The target is a PvuIIC family transcriptional regulator from Bacillota.

Target sequence: MNKVKEKRLEKNLTQLELANLVGVTPKYIGFIENGERNPSLQVAQKIASALGYGIDDIFLQAKCTKCT

Starting antibody Fv, numbered sequentially along each chain: VH: QVQLVQSGAEVKKPGSSVKVSCKASGYTITDYLMHWVRQAPGQGLEWIGWIYAGEGSTEYNEKFKGKATITADESTNTAYMELSSLRSEDTAVYYCARRSDSTSLAYWGQGTLVTVSS VL: DIQMTQSPSTLSASVGDRVTITCRSSQSLLLGLGINLLEWYQQKPGKAPKLLIYKGSNLQSGVPARFSGSGSGTEFTLTISSLQPDDFATYYCFQYYSRGKTFGQGTKVEVK

Every structure and outcome here is a computed prediction, and none is a laboratory measurement.

What does heavy Leu33His do to the starting design?

Result: The mutant ranks higher and becomes the best design so far. In CDR-H1, leucine lies against target Leu9 and Glu10. Histidine keeps these contacts and reaches Glu6, although heavy Trp50 and Tyr52 lose some packing. A polar ring may suit this partly acidic helix.

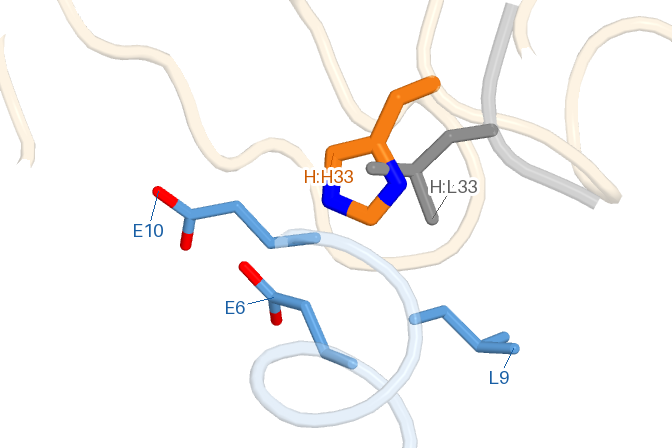
Heavy Leu33His beside target Glu6, Leu9 and Glu10, with the old side chain gray, the new one orange and target residues blue. Dashes in these pictures mark polar contacts in a single prediction; the text follows the consensus of the predictions, so the two can differ.

How does heavy Thr103Ser fare?

Result: The predicted effect is positive, and the substitution is kept. Both residues only graze target Asn12 from CDR-H3. Elsewhere, heavy His33 gains a hydrogen bond to the target Glu6 backbone, and heavy Ser57 gains one to target Lys3, so the benefit may be indirect.

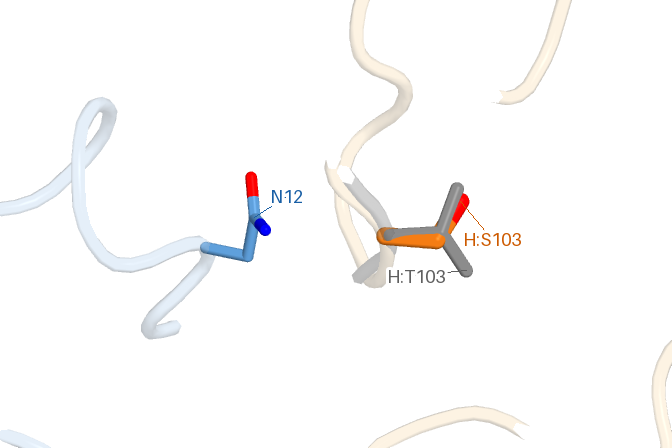
Heavy Thr103Ser near target Asn12.

What happens next door, with heavy Ser102Asp?

Result: It ranks lower than the best design so far. Aspartate, like serine, makes little contact with target Asn12. Heavy Glu59 now sits near target Glu10, a pairing of like charges that may contribute.

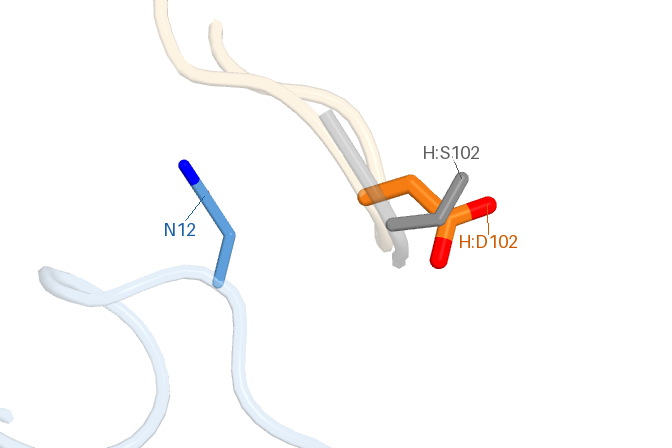
Heavy Ser102Asp near target Asn12.

And heavy Ser102Ala?

Result: This substitution is computed to be unfavorable. Contact with target Asn12 stays marginal, and heavy Ser103 even gains a backbone hydrogen bond to it. Serine is preferred over both alternatives and stays, but the contacts do not show why.

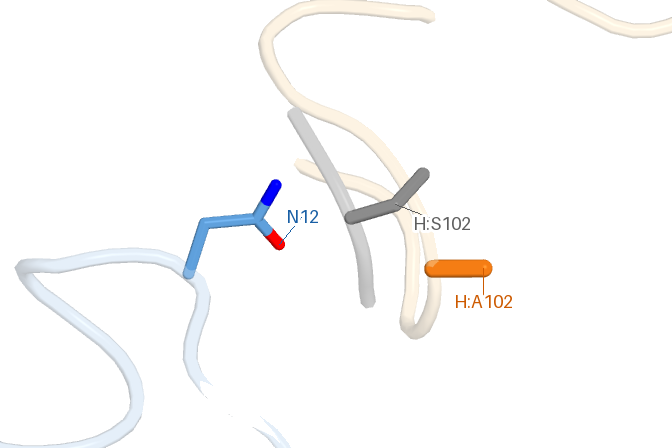
Heavy Ser102Ala near target Asn12.

What is the effect of heavy His33Ile?

Result: The predicted effect is negative, so histidine remains. Isoleucine touches target Leu9 and Glu10, as leucine did, but loses Glu6, including the backbone hydrogen bond. The bond from heavy Ser57 to target Lys3 also goes. Both aliphatic residues trail histidine, suggesting that its reach and polarity matter.

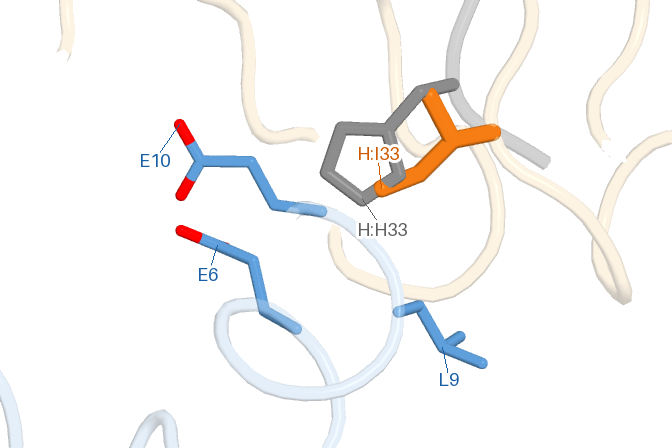
Heavy His33Ile with target Glu6, Leu9 and Glu10.

How does light Leu37Phe compare?

Result: The mutant ranks far lower and is dropped. In CDR-L1, leucine rests against target Lys11, while phenylalanine also reaches Leu13. The larger ring may disturb the fit, and heavy Glu59 again approaches target Glu10, but the contacts do not readily explain so large a loss.

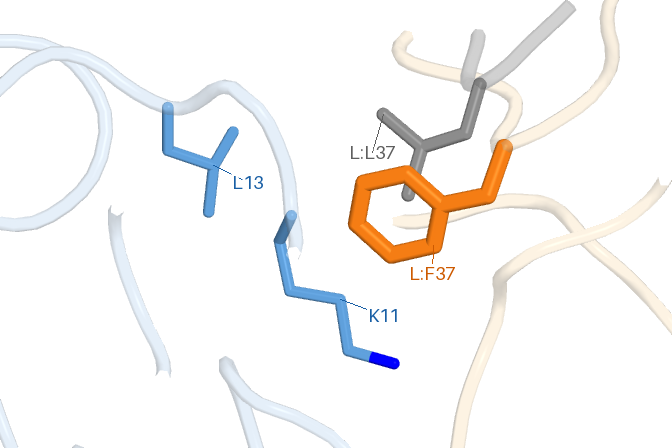
Light Leu37Phe with target Lys11 and Leu13.

What about heavy Ser57Tyr together with light Tyr97Glu, Arg99Thr and Lys101Asn?

Result: The set is computed to be strongly unfavorable and is discarded. Heavy position 57 trades hydrogen bonds to target Lys3 and Glu6 for packing. In CDR-L3, position 97 loses its backbone hydrogen bond to target Lys11, and positions 99 and 101 lose their salt bridges to target Asp57 and Glu10. Losing this polar network is a plausible cause, though no substitution can be singled out.

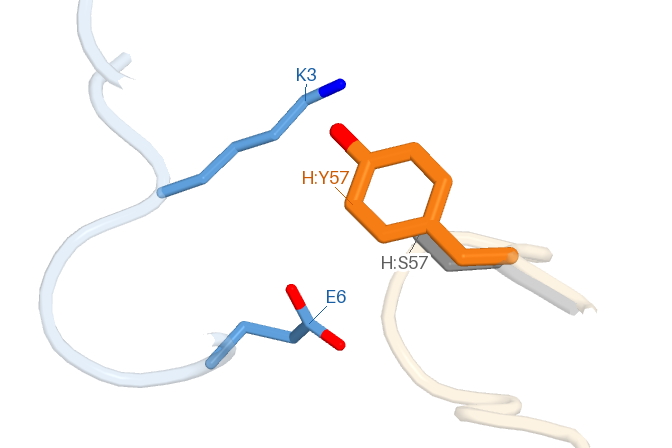
Heavy Ser57Tyr with target Lys3 and Glu6.

How does heavy Ser100Tyr fare with light Leu33Arg, Tyr96Lys and Tyr97Trp?

Result: This mutant ranks far below the best design so far. Its placement is too uncertain to assign new contacts. Beforehand, heavy Ser100 skims target Asn12, light Leu33 meets target Asn20 and Leu21, and the light tyrosines engage target Lys11 and Asn12. New positive charge near Lys11 could be one problem among several.

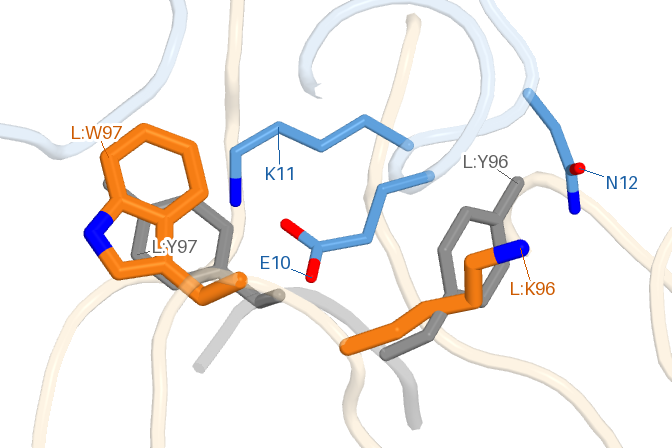
Light Tyr96Lys and Tyr97Trp with target Glu10, Lys11 and Asn12.

What comes of heavy Tyr52Phe plus light Lys55Pro, Tyr96Asp and Arg99His?

Result: The predicted effect is strongly negative, and none is kept. No reliable binding arrangement emerges. The original tyrosines contact target Glu6, Lys11 and Asn12, while light Lys55 and Arg99 form salt bridges with target Glu17 and Asp57. Proline cannot supply that charge and histidine is mostly neutral, which may account for part of the decline.

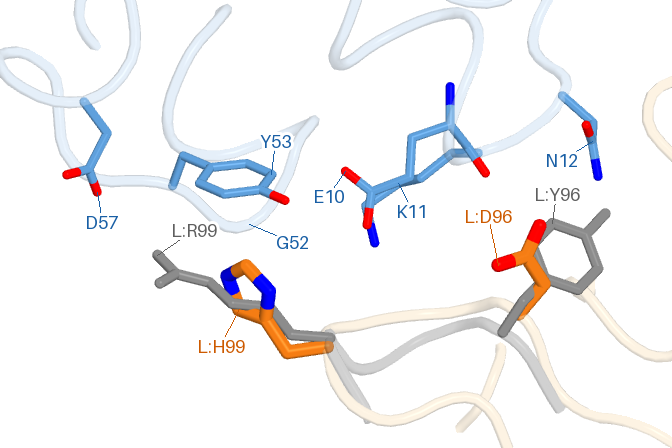
Light Tyr96Asp and Arg99His, laid onto the earlier design's pose, with target Glu10, Lys11, Asn12, Gly52, Tyr53 and Asp57.

Where does heavy Tyr52Lys rank when joined by light Gly32Phe, Leu37Thr and Arg99Phe?

Result: It ranks much lower and is set aside. The modelled complex is uncertain. The replaced residues lie, respectively, by target Glu6, Leu21, Lys11, and the Tyr53 and Asp57 patch. Phenylalanine cannot reproduce arginine's salt bridge, but that effect is not separable from the others.

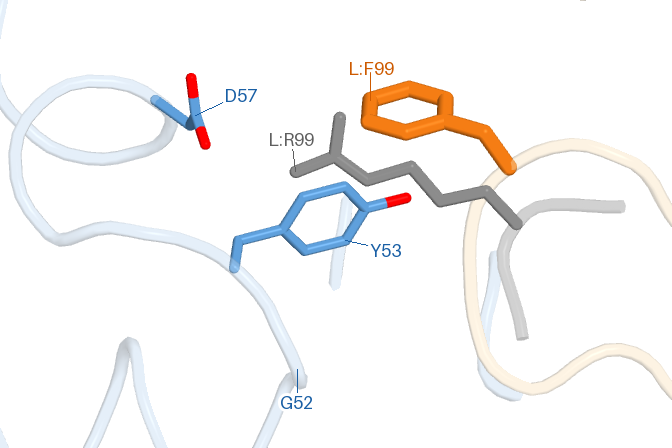
Light Arg99Phe with target Gly52, Tyr53 and Asp57.

What does light Gly32Ala do alone?

Result: It is computed to be highly unfavorable, so glycine stays. Either residue just brushes target Leu21, and heavy Glu59 moves near target Glu10. These contacts explain little. Glycine may permit a backbone shape that positions the neighboring light Leu31 and Leu33.

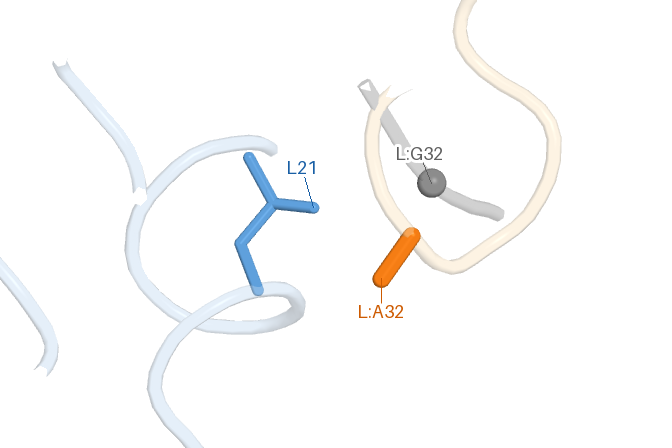
Light Gly32Ala near target Leu21.

How does heavy Glu55Gln perform?

Result: The mutant ranks higher and is the new best design so far. In CDR-H2, glutamate sits close to the similarly charged target Glu6. Glutamine is about the same size but neutral, and it hydrogen-bonds to the target Asn2 backbone and lies against Lys3. Both the relieved repulsion and the new contacts probably help.

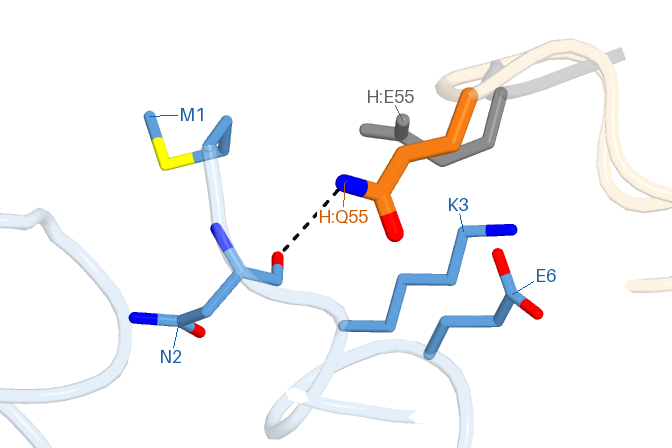
Heavy Glu55Gln with target Met1, Asn2, Lys3 and Glu6.

What follows from heavy Arg99Thr?

Result: The ranking is essentially unchanged, and arginine is retained. This CDR-H3 arginine hydrogen-bonds to target Asn12 and the Leu9 backbone, whereas threonine scarcely reaches Asn12. Light Leu31 gains contact with target Lys11, which may compensate, or those bonds may simply add little.

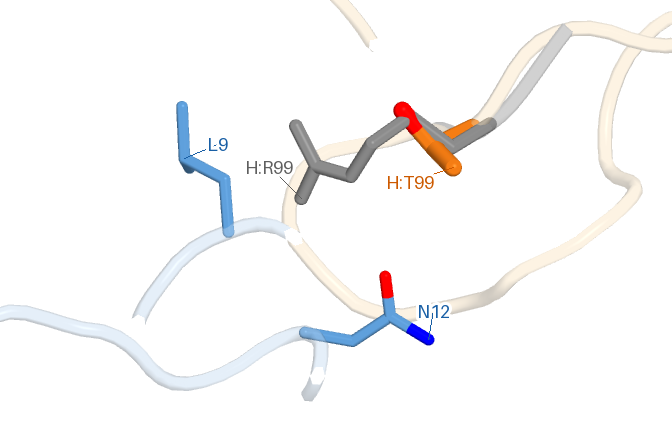
Heavy Arg99Thr with target Leu9 and Asn12.

What do heavy Gly54Ala, Ser103Ala and Ala106Gly do alongside light Gly100Thr?

Result: The predicted effect is positive, and all four are carried forward. Only position 103 meets the target, going from a glancing contact to a backbone hydrogen bond with Asn12. Heavy Ser100 and Arg99 also gain contacts with that residue as light Lys55 and Tyr96 lose their packing against it, and heavy Tyr32 reaches target Leu9. CDR-H3 may settle better around Asn12, but the credit belongs to the group.

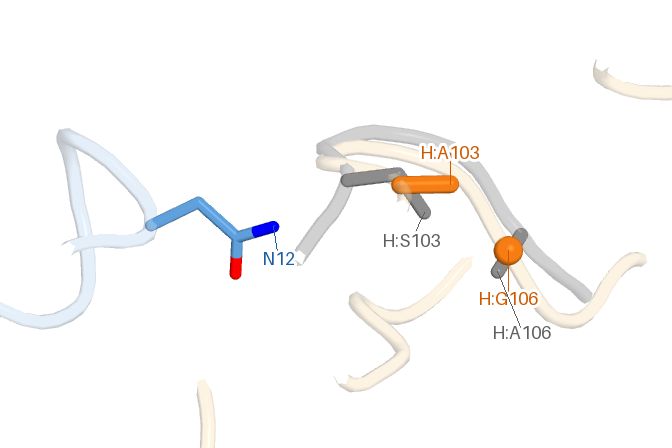
Heavy Ser103Ala and Ala106Gly near target Asn12.

What is the outcome of heavy Tyr52Asp?

Result: It ranks far lower, and tyrosine is kept. A ring resting against target Glu6 gives way to a negative charge beside it. Heavy Tyr32 and His33 lose target Leu9, and heavy Gln55 loses its bond to target Asn2. As at position 55, an acid near Glu6 appears costly.

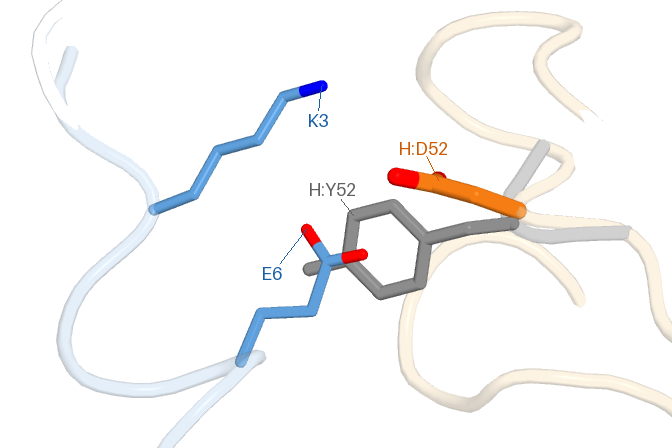
Heavy Tyr52Asp with target Lys3 and Glu6, the old binder laid onto the new pose.

The best design overall carries heavy Leu33His, Gly54Ala, Glu55Gln, Thr103Ala and Ala106Gly, with light Gly100Thr. It ranks far above the start, and its interface is predicted with confidence.

Final sequence: VH: QVQLVQSGAEVKKPGSSVKVSCKASGYTITDYHMHWVRQAPGQGLEWIGWIYAAQGSTEYNEKFKGKATITADESTNTAYMELSSLRSEDTAVYYCARRSDSASLGYWGQGTLVTVSS VL: DIQMTQSPSTLSASVGDRVTITCRSSQSLLLGLGINLLEWYQQKPGKAPKLLIYKGSNLQSGVPARFSGSGSGTEFTLTISSLQPDDFATYYCFQYYSRTKTFGQGTKVEVK

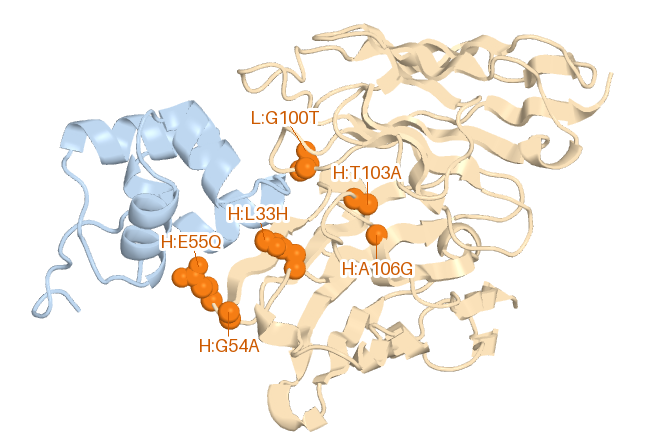
The final complex, with the target pale blue, the binder pale orange and side chains that differ from the start as orange spheres.

Against the target's N-terminus and the helix bearing Glu6, Leu9 and Glu10, the predictions favor histidine at heavy 33, tyrosine at 52 and neutral glutamine at 55, with Ser57 supplying hydrogen bonds. Around target Asn12, they favor small residues at heavy 102 and 103, specifically serine at 102, in a loop that bonds through its backbone. Heavy Arg99 appears replaceable.

On the light chain, Leu31, Leu33, Ile35, Leu37 and Tyr96 cover target Lys11, Leu13, Glu17, Asn20 and Leu21. Light Lys55, Arg99 and Lys101 pair with target Glu17, Asp57 and Glu10, and their positive charges look worth keeping, although they were only changed in groups. The predictions disfavor acids near target Glu6, aliphatic residues at heavy 33, phenylalanine at light 37 and even an added methyl group at light Gly32.